Mutating a minibinder against elongation factor 1-beta

The target is elongation factor 1-beta, with the sequence: MGMVAMTYKLNPNSEVEDINAESIAEAVKSLASDSYDIQAVDVKPLAFGLKFVQVHVVMSDKEGGLSDAFEEKMSLIHGVGEIEVLSMGLL

The starting minibinder has the sequence: SPKLSKEEVEFIVNEFLEALEELWDKEGAPVFLQIARSESYLRKFIEGFQKETAEKYGFDLEAFDEEVYEILKDAFRKFVKKKLEELKNQ

Computed backbone of the complex, before any changes:
């Protein structure tokens, strides 16, 4: 049984008036737990002063559904729109 | 109050379209649909472009009035429509 390293791109929810990428990044950091080893949360430029959040997290692959649950938790953060998986790597 | 000439507006629109092509190549339809769905987010996007362009070329930011904003918004909408039709015909 091993671990999986996930890299996510959190796109802003365009229907949210006052999107704050830094607040999103802090909320993602608060999701850290025994199940979710958050390696990094970066605020990156998208275009013209707009920003997005990139998340690097390690979790167990021995039980199904951990990535789905983490993605659902992130989707509930105010201002988070579409979540893209940029990479997935078994450790 | 300052105004942009017709030639300056044409230059700015061309710069915008080139920037949109670059963003489309990097991000594709999902980002553009997110931007297009919200009038306030689209305004932030366009105003961000105007600010960067004014700094880059030395335009007076106050010259980017509501008429210029509407021209850029129309250009954005036409760009997205063209790109989505290209995907549909693939």
């Amino acid at each position: 049984m091993g671990m999986v390293a996930m890299t996510y791109k959190l796109n802003p929810n365009s229907e949210v008036e006052d999107i704050n990428a830094e607040s999103i990044a802090e909320a993602v950091k608060s999701l850290a737990s025994d199940s979710y080893d958050i390696q990094a949360v970066d605020v990156k430029p998208l275009a013209f002063g707009l920003k997005f959040v990139q998340v690097h997290v390690v979790m167990s692959d021995k039980e199904g559904g951990l990535s789905d649950a983490f993605e659902e938790k992130m989707s509930l953060i105010h201002g988070v729109g579409e979540i893209e998986v940029l990479s997935m790597g078994l450790l | 109050s300052p105004k942009l000439s017709k030639e300056e507006v044409e230059f700015i629109v061309n710069e915008f379209l080139e920037a949109l092509e670059e963003l489309w190549d990097k991000e594709g339809a999902p980002v553009f649909l997110q931007i297009a769905r919200s009038e306030s987010y689209l305004r932030k996007f366009i105003e961000g472009f105007q600010k960067e362009t004014a700094e880059k070329y030395g335009f007076d930011l106050e010259a980017f009035d509501e008429e210029v904003y509407e021209i850029l918004k129309d250009a954005f909408r036409k760009f997205v429509k063209k790109k989505l039709e290209e995907l549909k015909n693939q």

Nothing here is measured: all structures and effects on binding are computed predictions.

Round 1 introduces p.Glu27Tyr/p.Arg37Ser into the binder, and the predicted effect on binding is unfavorable. In the starting design, Glu27 on helix 1 forms a salt bridge with target Lys9 and rests against target Leu46, while Arg37 on helix 2 only grazes target Ser14 and Glu15. The variant cannot be placed reliably on the target. Losing the charge pair is a plausible cause, but the two mutations are not separated. The starting design remains the current lead.

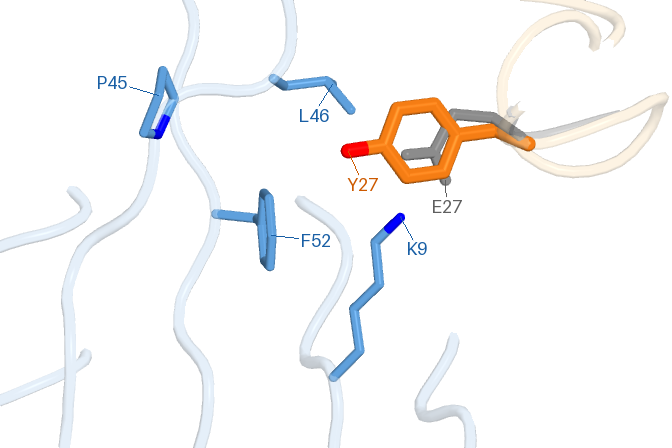
The p.Glu27Tyr site, with the variant laid onto the earlier design's pose, shows the old side chain in gray, the new one in orange, and target Lys9, Pro45, Leu46 and Phe52 in blue. Each close-up shows one of several predicted models, with close polar atoms joined by dashes; the text counts only contacts that most of the models share.

In round 2, the p.Ala19Ile variant's predicted affinity sinks below that of the current lead. Binder Ala19, on helix 1, lies against target Phe48, and with isoleucine there the model finds no dependable binding arrangement. A branched side chain may need more room than the ring allows. Alanine stays.

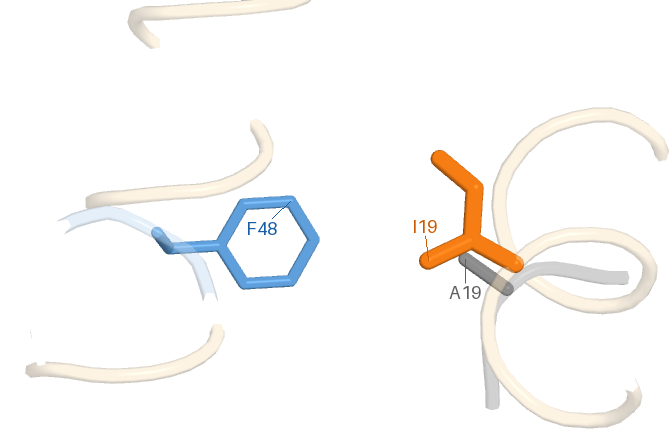
Binder p.Ala19Ile is shown with target Phe48.

As a result of p.Lys44Glu in round 3, computed affinity decreases. Binder Lys44, on helix 3, donates a hydrogen bond to the backbone of target Glu17. Glutamate cannot do this and brings negative charge toward an acidic loop, which may be why the variant's placement is uncertain. The mutation is dropped.

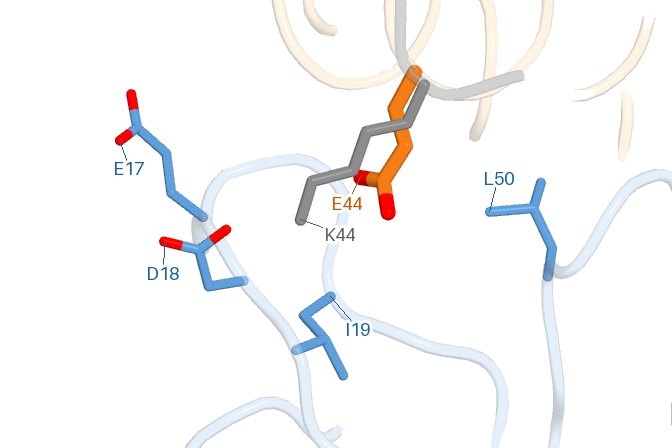
Binder p.Lys44Glu appears with target Glu17, Asp18, Ile19 and Leu50.

Given p.Pro30Ile in round 4, predicted binding to the target rises. Binder Pro30, on helix 2, hardly reaches target Glu82, whereas isoleucine settles against both Glu82 and Glu84 on a target strand. Glutamate has a hydrocarbon stretch below its charged tip, and the larger nonpolar side chain probably makes use of such surface. This variant becomes the current lead.

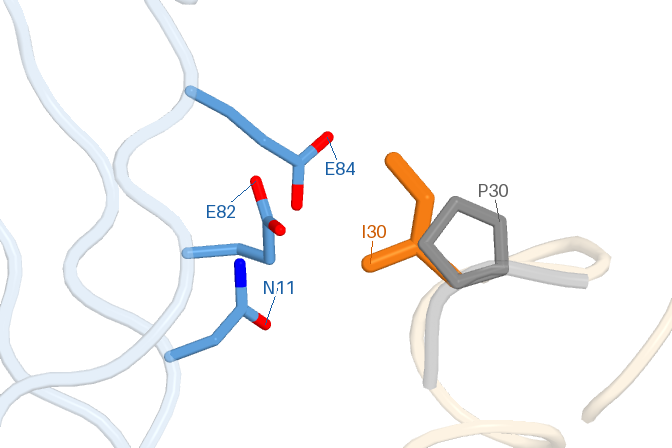
Binder p.Pro30Ile is shown with target Asn11, Glu82 and Glu84.

Round 5 tries p.Lys26Arg/p.Leu33Lys, and the prediction for binding is favorable. On binder helix 1, Lys26 has no lasting target contact, but arginine hydrogen-bonds to the backbone of target Leu46. Position 33, on helix 2, has no persistent partner before or after, and binder Lys44 loses its bond to target Glu17. The new bond may help, as may a more polar surface at position 33, but neither mutation can be credited alone. Both are carried forward.

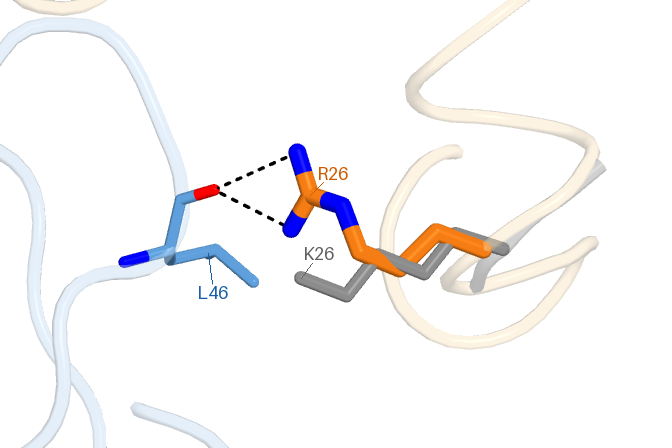
Binder p.Lys26Arg is drawn beside target Leu46.

In round 6, the p.Ala19Val variant's affinity is expected to fall below the current lead's. Valine touches target Phe48 just as alanine does, so the contacts do not explain the loss. Taken with the isoleucine result, it suggests that this binder site dislikes bulk or branching near the backbone, which also suits a helix less well. Alanine is retained.

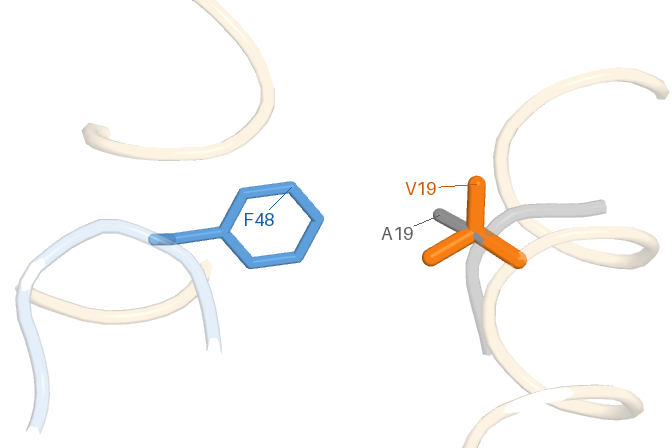
Binder p.Ala19Val is shown with target Phe48.

With p.Phe49Tyr in round 7, modelled affinity holds. Either ring at this helix 3 position lies against target Phe48, although binder Glu52 loses its own contact with that residue in the variant. The added hydroxyl finds no partner on the target and appears to offer little. The current lead is unchanged.

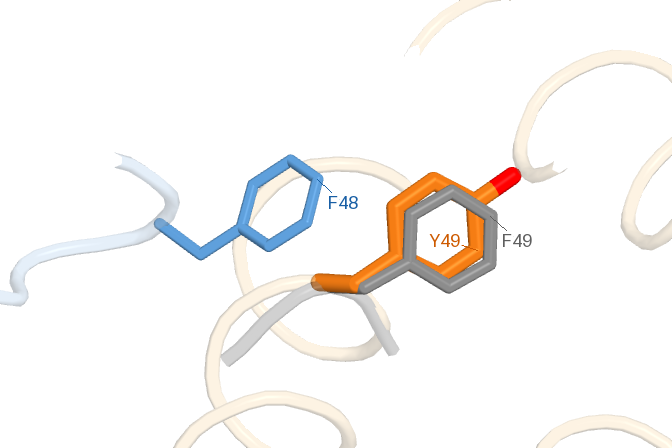
Binder p.Phe49Tyr appears beside target Phe48.

Given p.Ser38Gln/p.Lys44Asn in round 8, predicted binding drops sharply. Ser38, in the binder loop between helices 2 and 3, nestles against target Ser14 and hydrogen-bonds to its backbone; glutamine merely brushes it. Asn44 gives up lysine's faint contact with target Glu17, and binder Tyr41 parts from target Ile19. Losing the short serine's close fit seems the likelier cause, though neither mutation is tested alone. Both are discarded.

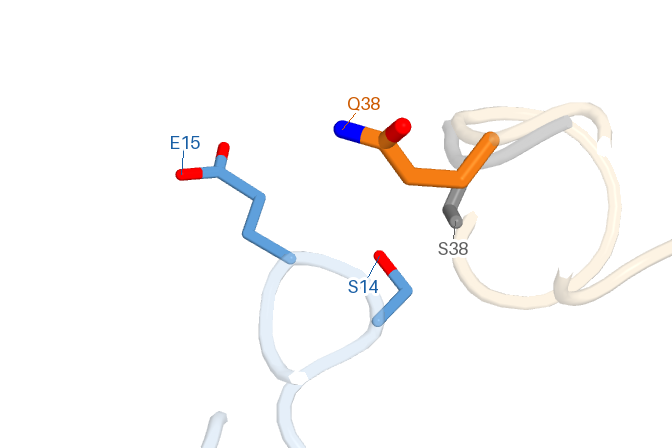
Binder p.Ser38Gln is shown with target Ser14 and Glu15.

Round 9 brings p.Phe45Tyr, whose computed effect on binding is strongly unfavorable. Binder Phe45, on helix 3, sits against target Phe48 and Leu50. Tyrosine keeps both and adds target Ala47. Elsewhere, binder Ile35 and Lys44 reach target Leu50, and binder Gln34 gains a hydrogen bond to the backbone of target Ser14. These gains do not explain the result; one possibility is the cost of burying an unpaired hydroxyl in a nonpolar patch. Phenylalanine stays.

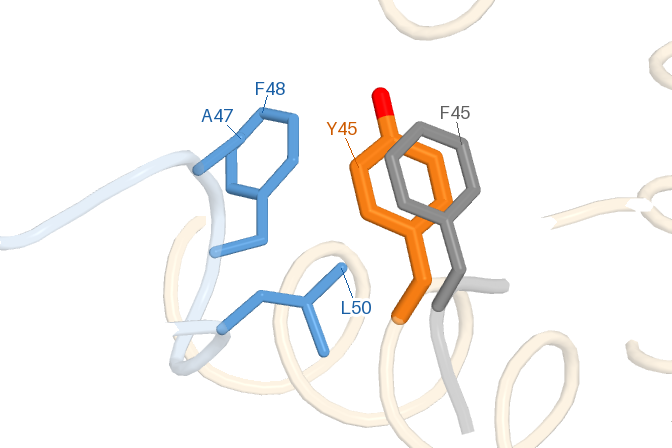
Binder p.Phe45Tyr is drawn with target Ala47, Phe48 and Leu50.

In round 10, the p.Gly48Thr variant's predicted affinity falls below that of the current lead. Binder Gly48, on helix 3, scarcely meets target Phe48. Threonine makes fuller contact with that ring, and binder Ile35 gains contact with target Leu50. Again the contacts offer no explanation, though a branched side chain might disturb how the helix seats. Glycine is kept.

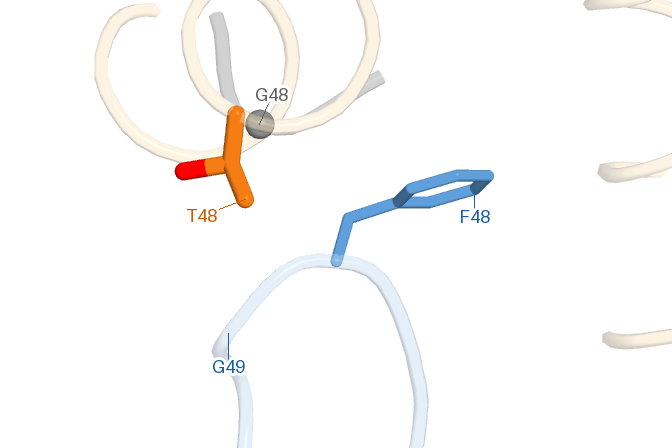
Binder p.Gly48Thr appears with target Phe48 and Gly49.

As a result of p.Glu27Trp in round 11, modelled affinity decreases greatly. Tryptophan spreads over target Lys9, Leu46 and Phe52 and hydrogen-bonds to the Leu46 backbone. However, the salt bridge to target Lys9 is gone, as is the bond from binder Arg26 to target Leu46. In line with round 1, an aromatic ring seems a poor exchange for a negative charge facing lysine. Glutamate remains.

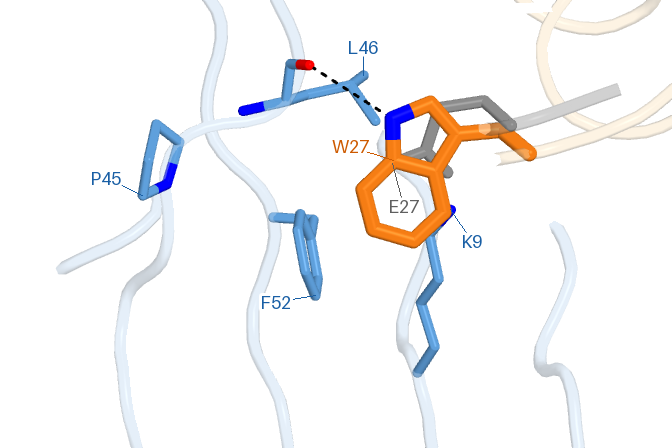
Binder p.Glu27Trp is shown with target Lys9, Pro45, Leu46 and Phe52.

Given p.Ser40Leu/p.Phe45His in round 12, computed binding drops steeply. The variant has no trustworthy docked position, so its contacts cannot be read. On binder helix 3, leucine cannot make the hydrogen bond that Ser40 offers target Glu17, and histidine is smaller and more polar than the phenylalanine covering target Phe48 and Leu50. Either change could be responsible, and neither is kept.

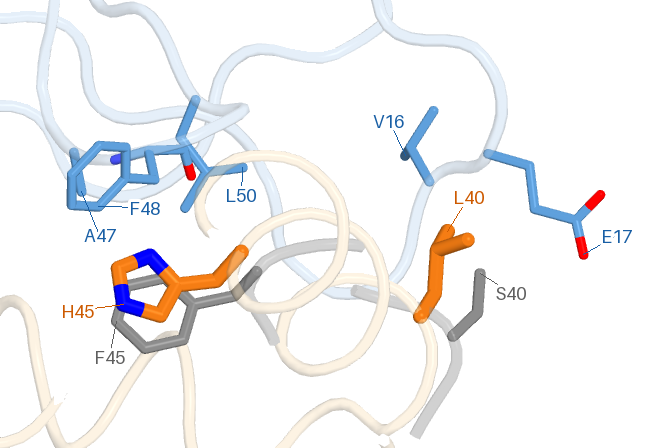
Binder p.Ser40Leu/p.Phe45His is drawn with target Val16, Glu17, Ala47, Phe48 and Leu50.

Round 13 tests p.Gln34Asn, and its predicted effect on binding is favorable. In the current lead, Gln34 on helix 2 bonds to target Ser14 only through its own backbone. Asparagine preserves that link, adds hydrogen bonds to the backbones of target Pro12 and Ser14 and to the Ser14 side chain, and fits closely against that serine. Shortening the side chain by one carbon probably puts the amide where this loop can pair with it. The variant becomes the current lead.

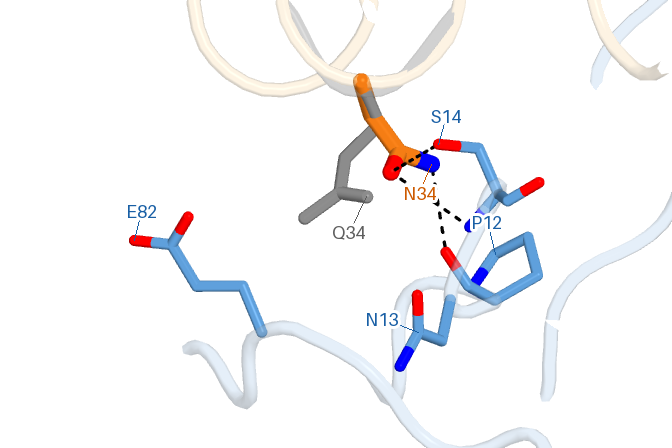
Binder p.Gln34Asn appears with target Pro12, Asn13, Ser14 and Glu82.

In round 14, the p.Val31Ile variant's affinity is predicted to sink below the current lead's. Both side chains at this helix 2 position lean on target Leu46, so the contacts leave the difference unexplained. Valine may already fill the available space, and it is retained.

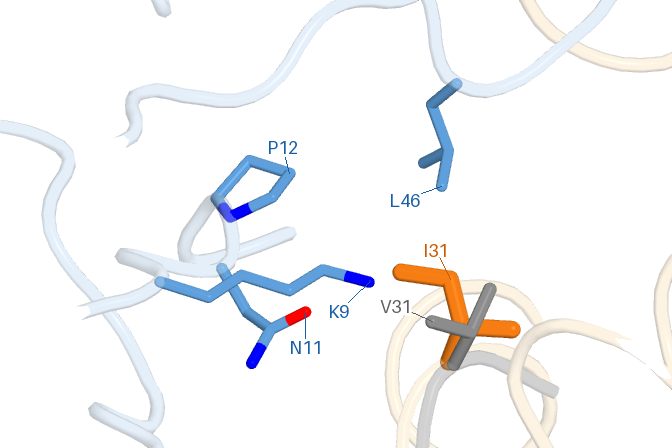
Binder p.Val31Ile is shown with target Lys9, Asn11, Pro12 and Leu46.

As a result of p.Arg37Leu in round 15, expected affinity decreases by a wide margin. Binder Arg37 now lies along target Glu15, whereas leucine only skims target Ser14, and binder Asn34 loses its close fit against that serine. A long, positive side chain plausibly suits this acidic loop even without a salt bridge. Arginine stays.

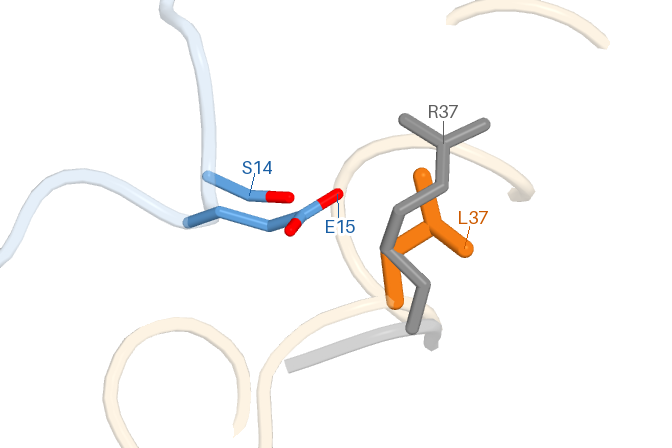
Binder p.Arg37Leu is drawn with target Ser14 and Glu15.

Given p.Phe49Asn in round 16, predicted binding stays about level. The small, polar asparagine still meets target Phe48. Together with the tyrosine result, this suggests that binder position 49 does not depend on a particular ring, or on having a ring at all. With no clear gain, the current lead keeps phenylalanine.

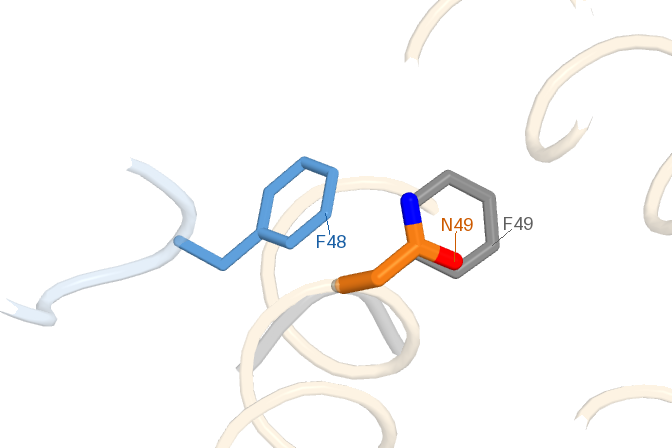
Binder p.Phe49Asn appears beside target Phe48.

Round 17 introduces p.Arg26Met, whose computed effect on binding is roughly neutral. Methionine makes no sustained target contact, so the hydrogen bond to the backbone of target Leu46 disappears, and binder Ala19 also loses touch with target Phe48. That bond therefore looks dispensable, a reason for caution in crediting it for round 5. The mutation is not adopted.

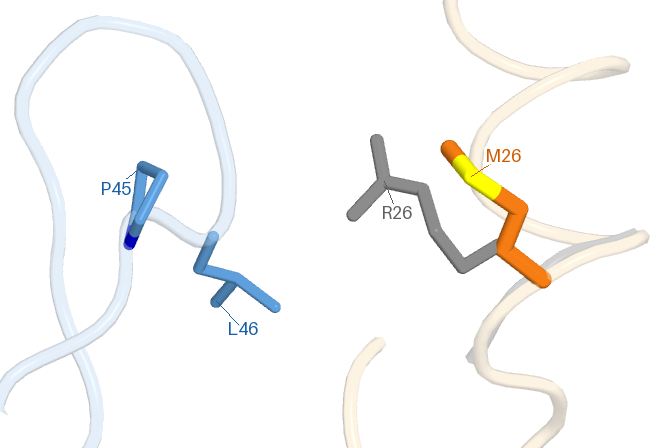
Binder p.Arg26Met is shown with target Pro45 and Leu46.

In round 18, the p.Leu23Met variant's modelled affinity stays about level with the current lead's. Binder Leu23, on helix 1, contacts target Ala47, and the more flexible methionine reaches target Leu46 as well. Either nonpolar side chain appears adequate for this stretch of strand. Leucine remains.

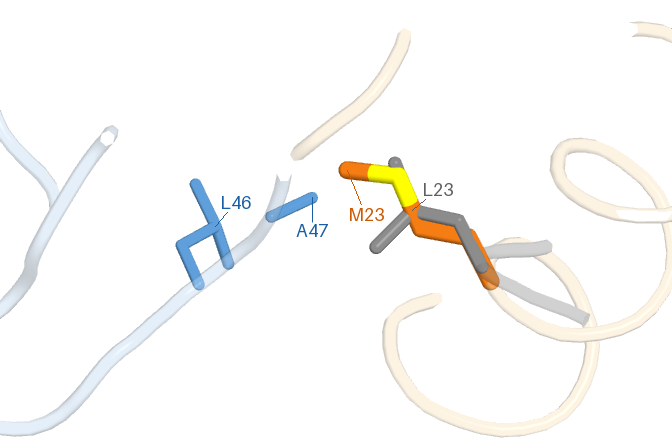
Binder p.Leu23Met is drawn with target Leu46 and Ala47.

Given p.Ser38Thr/p.Phe49Gln in round 19, predicted binding drops sharply. Binder Thr38 keeps the hydrogen bond to the backbone of target Ser14 but leans on target Glu15 instead, and binder Asn34 loses much of its bonding and its close fit to Ser14. Binder Gln49 still meets target Phe48, now joined by binder Phe16. Since position 49 tolerates other changes, threonine's extra methyl group may be upsetting the network around target Ser14, though it is not tested alone. Neither mutation is kept.

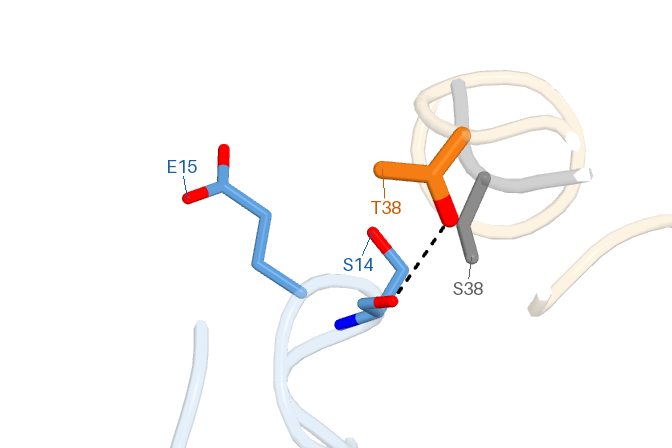
Binder p.Ser38Thr appears with target Ser14 and Glu15.

The best design overall is the lead from round 13, carrying p.Lys26Arg/p.Pro30Ile/p.Leu33Lys/p.Gln34Asn. It is predicted to bind far better than the starting design, and its interface is modelled with confidence.

Its sequence is: SPKLSKEEVEFIVNEFLEALEELWDREGAIVFKNIARSESYLRKFIEGFQKETAEKYGFDLEAFDEEVYEILKDAFRKFVKKKLEELKNQ

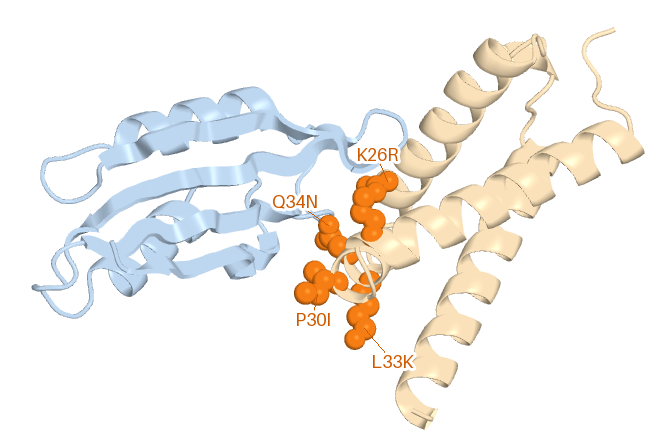
The whole final complex shows the target in pale blue and the binder in pale orange, with side chains that differ from the start as orange spheres.

The predictions favor a binder that meets the target loop from Pro12 to Glu15 with short polar side chains, asparagine at binder position 34 and serine at 38, alongside arginine at 37. They also favor glutamate at 27, facing target Lys9, and isoleucine at 30, across target Glu82 and Glu84. Variants with an aromatic ring at 27, leucine at 37 or a larger residue at 38 fare worse, although position 38 is only changed in combination.

Over the nonpolar target patch from Leu46 to Leu50, the predictions favor a close fit without added bulk: binder Ala19, Val31 and Gly48, phenylalanine at 45, and leucine or methionine at 23. Binder Tyr41, never varied, spans this patch and the loop, while positions 26 and 49 appear more tolerant. The changes to avoid are branched side chains at 19 and 48, isoleucine at 31, a more polar ring at 45 and negative charge at 44. On this target, extra contacts alone are no assurance of better predicted binding.